Redesigning a minibinder against a thioredoxin domain protein

Our target was a thioredoxin domain-containing protein from the bacterial family Weeksellaceae. The site lay beside its pair of closely spaced cysteines, where loops and helices presented a mixture of aromatic, polar and charged side chains.

The target sequence: MKNLLFTILFIFPFFGFSQELYQVKTITNYQKLLEDLEKDSANVIYSLNKSELDSIVKQSTKKYTLIHNFAVWCAPCVEGLPEFLKLRGELSHNIQFLLLTTDKDKSIYLTNAQNDFVEKYHVNYPTFNISDKYAKGKKKKYHNFVQLLIPNHKDYGMGISILIRNEDNKVVYASTYNETKDEILGKIKLFIN

The starting minibinder, 63 residues long: MSEEKLIRAYRELVEIVEDFKKKGDLDPEKVSDAMEDLLEKNYPDLGRPASRFASDLMMAFGR

Structure prediction before any mutation:
């Protein structure tokens, strides 16, 4: 019990600043959201449902919306993310890029994703997390959301890319796990041009 | 945060991966769920170092 009083006093400030779990935010202003996406001016993860996605698509000034799924616990997703972030930069005039996670709305993995976005990937724009309304499980809500966007889409796992044409809100391409990363990137580029 | 507690959490996270390997069922979602449950129930005070290590283990063994 050496220096218990000193230890207690020294520790209390650290407990007050210990890492808290990230909590998703709710979209309340679509014009600000779209501005932040265009200007790379926010570090926030929004909860996303289908109605909110439809509003983003409708209000976007871009020709396409590209959704790309990511998770820190998905090794192929982590390996591929830099090239999709590069694609965002290359096609920024044509694509509204939505980086989409599927973690619990408040969780260690959502928190790790936010930290990696800021510190590792320098994602200084809003990203999105599939709403917990679709299911309690990470995998189940992911597949429920994908099936809502693309009824009967098959042969996919984590890391899906979904390309939406904004003028009519129609999914015009969705990747499968039979495609390599390079094939997916190439198809997106071909479709946009 | 005690180093001893953090090292114990690291060991238990590795054990989760090893247990799933022995079953022949190294499903990333199942493993990540088990790690999340461990940390939330048994180590809620450890914060980022433990949760970072869980993600790093998924990267090392989730191929």
């Amino acid at each position: 019990m050496k220096n218990l009083l000193f230890t207690i006093l020294f520790i209390f400030p650290f407990f007050g600043f210990s890492q808290e779990l990230y909590q998703v935010k709710t979209i309340t202003n679509y014009q600000k959201l779209l501005e932040d996406l265009e200007k790379d001016s926010a570090n926030v993860i929004y909860s996303l449902n289908k109605s909110e996605l439809d509003s983003i698509v409708k209000q976007s000034t871009k020709k396409y919306t590209l959704i790309h799924n990511f998770a820190v616990w998905c090794a192929p997703c982590v390996e591929g993310l830099p090239e999709f972030l590069k694609l965002r930069g290359e096609l920024s005039h044509n694509i509204q890029f939505l980086l989409l996670t599927t973690d619990k709305d408040k969780s260690i993995y959502l928190t790790n994703a936010q930290n990696d976005f800021v510190e590792k990937y320098h994602v200084n724009y809003p990203t999105f997390n599939i709403s917990d309304k679709y299911a309690k499980g990470k995998k189940k809500k992911y597949h429920n959301f994908v099936q809502l966007l693309i009824p009967n889409h098959k042969d996919y796992g984590m890391g899906i890319s979904i390309l939406i044409r904004n003028e009519d809100n129609k999914v015009v391409y969705a990747s499968t796990y039979n495609e390599t990363k390079d094939e997916i990137l190439g198809k997106i580029k071909l479709f946009i041009n | 945060m005690s180093e001893e507690k953090l090292i114990r959490a690291y060991r238990e996270l590795v054990e989760i991966v090893e247990d799933f390997k022995k079953k022949g069922d190294l499903d990333p979602e199942k493993v990540s769920d088990a790690m999340e449950d461990l940390l939330e129930k048994n180590y809620p005070d450890l914060g980022r170092p433990a949760s970072r290590f869980a993600s790093d283990l998924m990267m090392a063994f989730g191929r």

All the structures and binding effects here were predicted by computation, and none was measured.

At the outset, the binder met the target with its second and third helices. The second lay against the target's Trp73 and Tyr109 and paired acidic side chains with Lys104 and Lys138. The third reached the target's Val78, Asn112 and Asp116. This design served as the current lead until a variant improved on it.

The first substitution, S32W in the second helix, was predicted to be harmful. The binder's Ser32 had rested against the target's Trp73 and Tyr109, with hydrogen bonds to Lys138 and, through its backbone, to Tyr109. With tryptophan, no reliable arrangement of the complex emerged, perhaps because the ring was too large for the space.

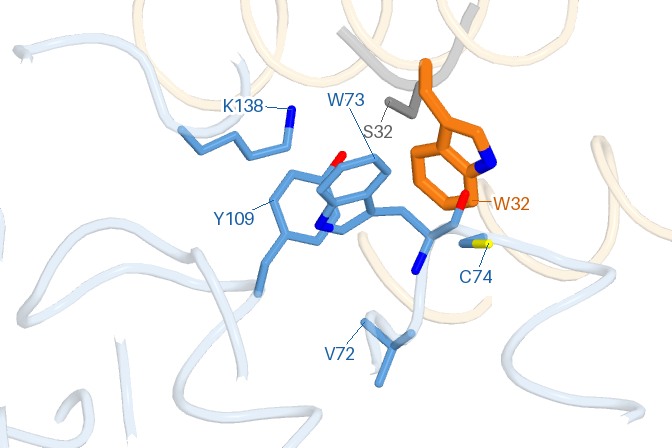
S32W is shown near target Trp73, Tyr109 and Lys138, with the old side chain gray, the new one orange and target residues blue. Throughout, dashed lines are the polar contacts of just the one model drawn; the text follows the consensus of the predictions, so the two can differ.

S32K, at the same position, was expected to give a weaker binder. Again the binder could not be placed with confidence. Lysine may have crowded the serine's niche, and it would also have brought positive charge near the target's Lys138.

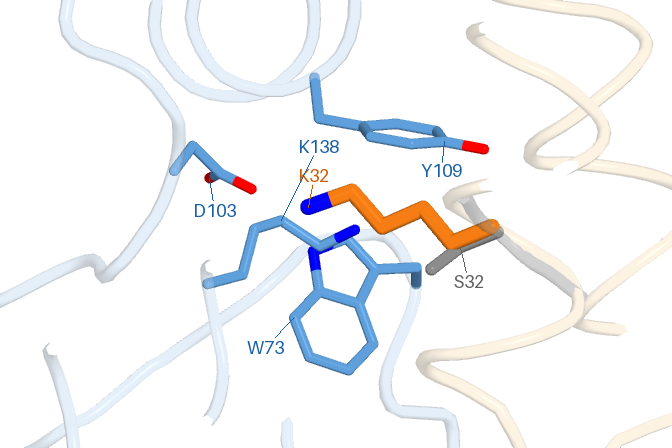
S32K is laid onto the earlier design's pose, beside target Trp73, Tyr109 and Lys138.

In the third helix, R48L was predicted to be harmless, but brought no gain and was not kept. Arginine had touched the target's Asn115 and formed a salt bridge with Glu119. Leucine only grazed Gln19, Asn112 and Asn115, while the binder's Pro49 picked up a contact with target Phe17. The salt bridge appeared dispensable.

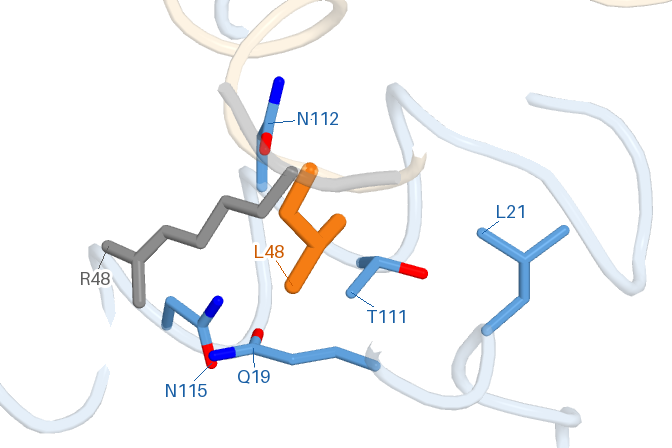
R48L is shown near target Gln19, Asn112 and Asn115, with the old binder laid onto the new pose.

The next variant combined E36Q and M58R, and the pair was predicted to be damaging. In the second helix, Glu36 had lain against the target's Ile108 and Tyr109 and formed a salt bridge with Lys104. In the third, Met58 had leaned on target Trp73. No trustworthy complex was obtained. Either removing the negative charge or putting a long, charged side chain beside the tryptophan could have been responsible.

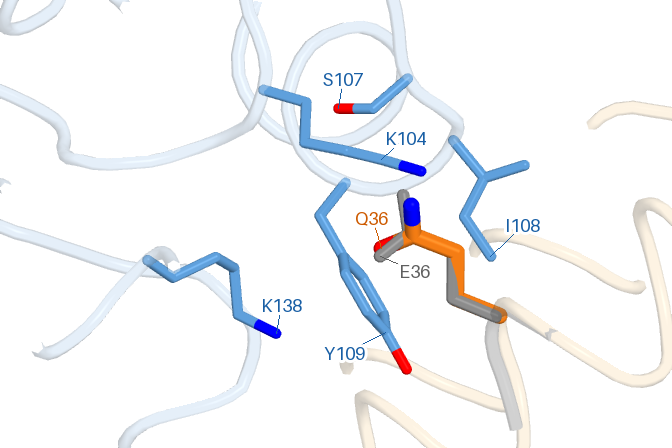
E36Q is laid onto the earlier design's pose, near target Lys104, Ile108 and Tyr109.

R48H was predicted to be tolerated, leaving the current lead unchanged. Histidine gave up the salt bridge to the target's Glu119, touched Gln19 and hydrogen-bonded to Asn115. Quite different side chains had now fared alike here, suggesting an undemanding position.

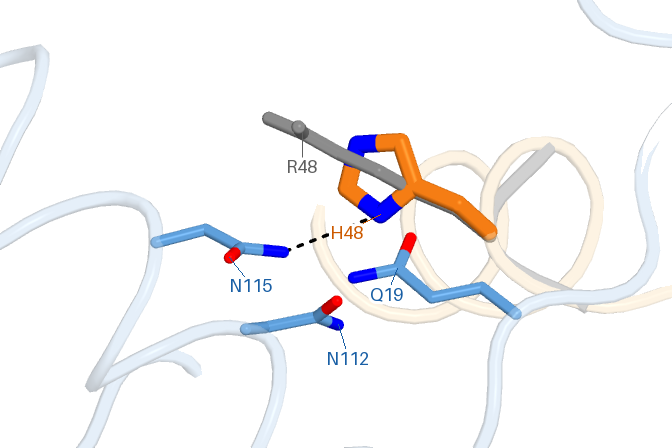
R48H appears with target Gln19, Asn112 and Asn115, the old binder superimposed on the new pose.

Near the end of the third helix, M59Q was predicted to be highly advantageous, and it became the current lead. Methionine had made nonpolar contacts with the target's Ala75 and Val78. Glutamine kept the Val78 contact and added a hydrogen bond to the backbone of Val72, while the binder's Pro28 settled against target Trp73. Glutamine has roughly methionine's reach but ends in an amide, so the gain plausibly came from satisfying a backbone group in this otherwise greasy patch.

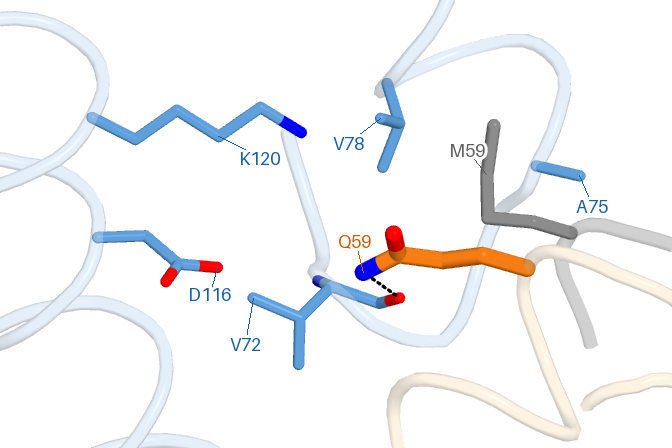
M59Q is shown with target Val72, Ala75 and Val78.

On that background, M58F was expected to make a much weaker binder. Methionine had contacted the target's Trp73, but with phenylalanine the binder's placement became uncertain. Aromatic rings often pair well, yet a rigid ring may not have fitted where a flexible chain could.

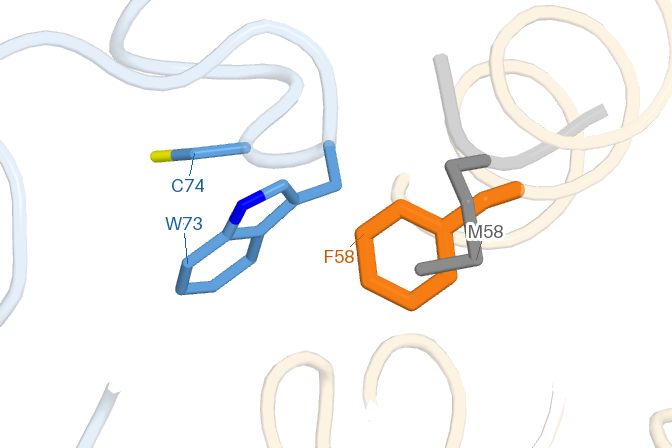
M58F is shown beside target Trp73 and Cys74.

S55I, in the middle of the third helix, was predicted to be helpful and was carried forward. Serine had touched the target's Val72 and hydrogen-bonded to Asn112. Isoleucine packed against both and against Tyr109, which the binder's Met58 now also reached. The added nonpolar contact apparently outweighed the loss of the serine's hydrogen bond, along with binder Arg48's salt bridge to Glu119 and binder Ser51's backbone hydrogen bond to Asn112.

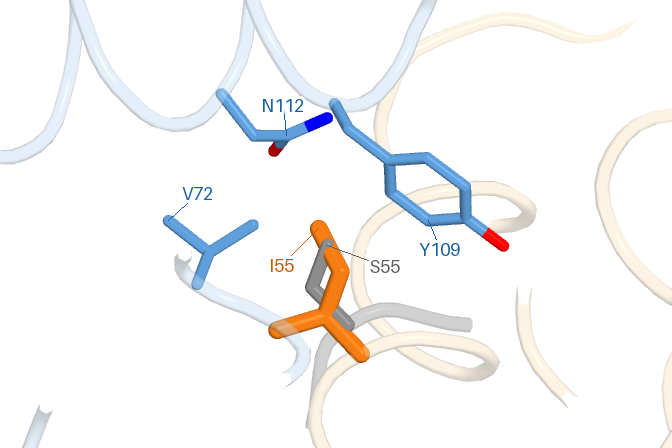
S55I is shown among target Val72, Tyr109 and Asn112.

One helical turn away, S51I was predicted to be harmful. Both side chains touched the target's Ile108, but only serine hydrogen-bonded to Asn112. The binder's Arg48 regained its salt bridge to Glu119 without making up the difference. Here the hydroxyl seemed to be worth more than extra bulk, and serine stayed.

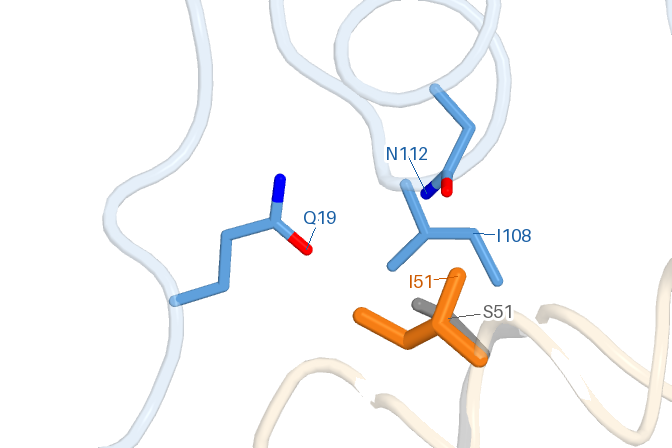
S51I is shown near target Ile108 and Asn112, with the old binder laid onto the new pose.

E29F and M58A came together, were predicted to be advantageous, and both entered the current lead. Early in the second helix, Glu29 had touched the target's Trp73 and Lys139. Phenylalanine kept those contacts and extended to Lys138, Tyr142 and Met158, a setting of rings and hydrocarbon chains well suited to it. The binder's Ala58 still touched Trp73 but no longer reached Tyr109. The phenylalanine's broader packing was an attractive explanation, although neither substitution was tried alone, so the credit belonged to the pair.

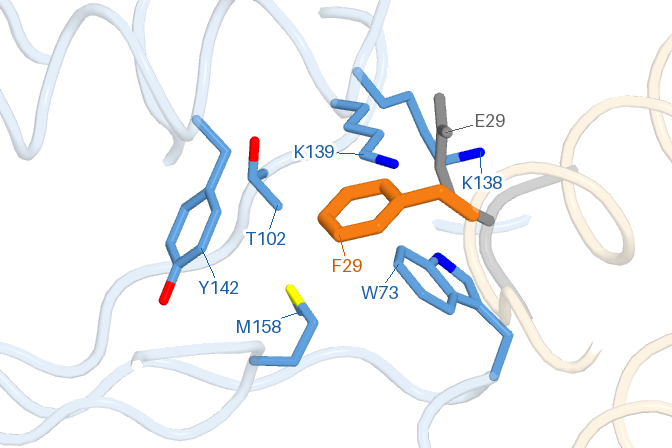
E29F is shown with target Trp73, Lys138, Lys139, Tyr142 and Met158.

Another pair, E36I with I55V, was predicted to be severely damaging. At binder position 36, isoleucine preserved contact with the target's Ile108 and Tyr109 but lost Lys104. The binder's Glu40 also lost its salt bridge to that lysine, and its Arg48 lost a hydrogen bond to Asn112 and packing against Asn115. Valine at position 55 kept the same partners as isoleucine. This pointed toward the abandoned lysine, though a cost from the smaller valine could not be excluded.

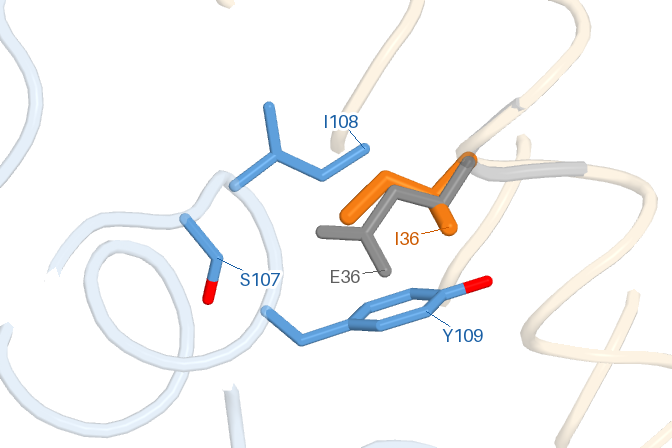
E36I appears near target Ile108 and Tyr109, the old binder superimposed on the new pose.

With S32Y, the design was expected to be a far weaker binder. Tyrosine lay against the target's Trp73, Tyr109 and Lys138, but the serine's hydrogen bonds were gone. The binder's Glu36 also left Ile108 and switched its salt bridge from Lys104 to Lys138. As with tryptophan and lysine, the likely problem was a large side chain in a tight space.

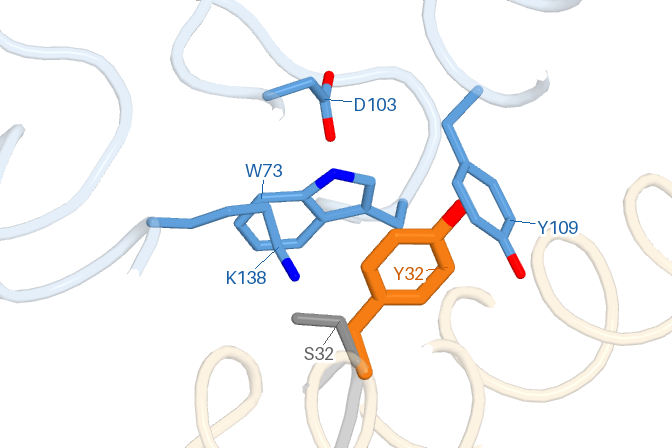
S32Y is shown near target Trp73, Tyr109 and Lys138, with the old binder laid onto the new pose.

S51I was then tried on the design carrying Phe29 and Ala58, and was predicted to be harmful there too. Contact with the target's Ile108 survived, but both position 51 and the binder's Arg48 lost hydrogen bonds to Asn112. A new backbone hydrogen bond from binder Phe29 to Lys138 evidently did not compensate.

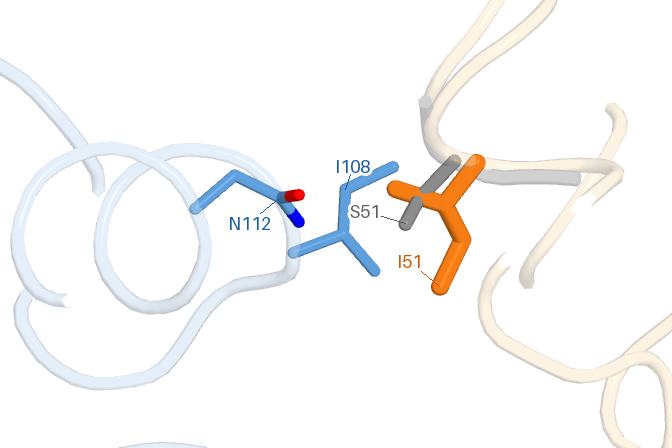
S51I is shown beside target Ile108 and Asn112.

In the second helix, M35L was predicted to be neutral and was not adopted. Methionine and leucine each only brushed the target's Tyr109, which probably explained the indifference. The binder's Gln59 gained a contact with Trp73, to no clear benefit.

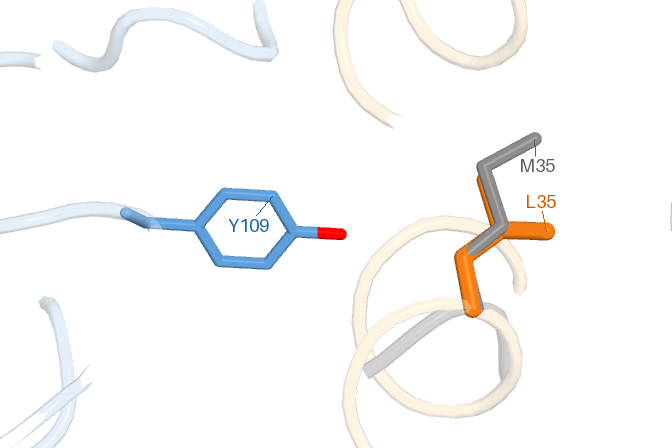
M35L is shown with target Tyr109.

At the start of that helix, P28V was predicted to be tolerated, and the current lead stood. Valine touched the target's Trp73, as proline had. Elsewhere, gains and losses seemed to cancel. For example, the binder's Phe29 gained a backbone hydrogen bond to Lys138 but left Tyr142, and its Arg48 traded a hydrogen bond to Asn112 for a salt bridge to Glu119.

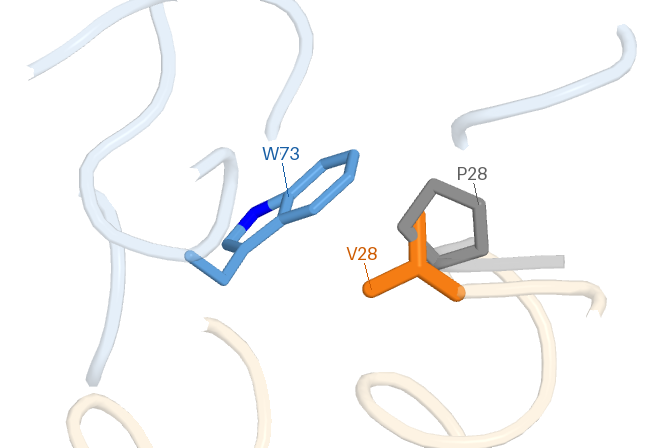
P28V is shown beside target Trp73.

The best design overall therefore carried E29F, S55I, M58A and M59Q, and was expected to be a far stronger binder than the starting one, with a confidently modelled interface.

Its sequence: MSEEKLIRAYRELVEIVEDFKKKGDLDPFKVSDAMEDLLEKNYPDLGRPASRFAIDLAQAFGR

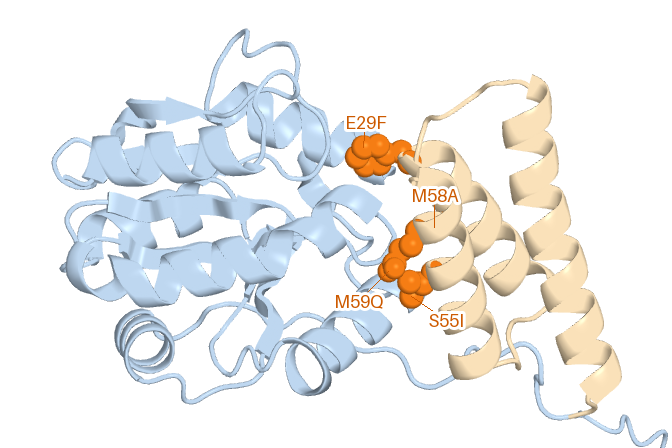
The whole final complex is shown with the target pale blue, the binder pale orange and the side chains that differ from the start as orange spheres.

So what did this target want from a binder? The predictions favored nonpolar packing around its Trp73 and Tyr109, with isoleucine at binder position 55 and, as a pair, phenylalanine at 29 and alanine at 58. They also favored well-placed polar groups: glutamine at 59 for the backbone of target Val72, serine at 51 for Asn112, and a small serine at 32 beside Tyr109 and Lys138. Glutamates at binder positions 36 and 40 paired with target Lys104 and seemed worth keeping, although neither was changed alone. Binder positions 28, 35 and 48 accepted the alternatives tried. The predictions argued against bulky side chains at 32, phenylalanine and possibly arginine at 58, isoleucine in place of serine at 51, and changes that left the target's Lys104 without its acidic partners.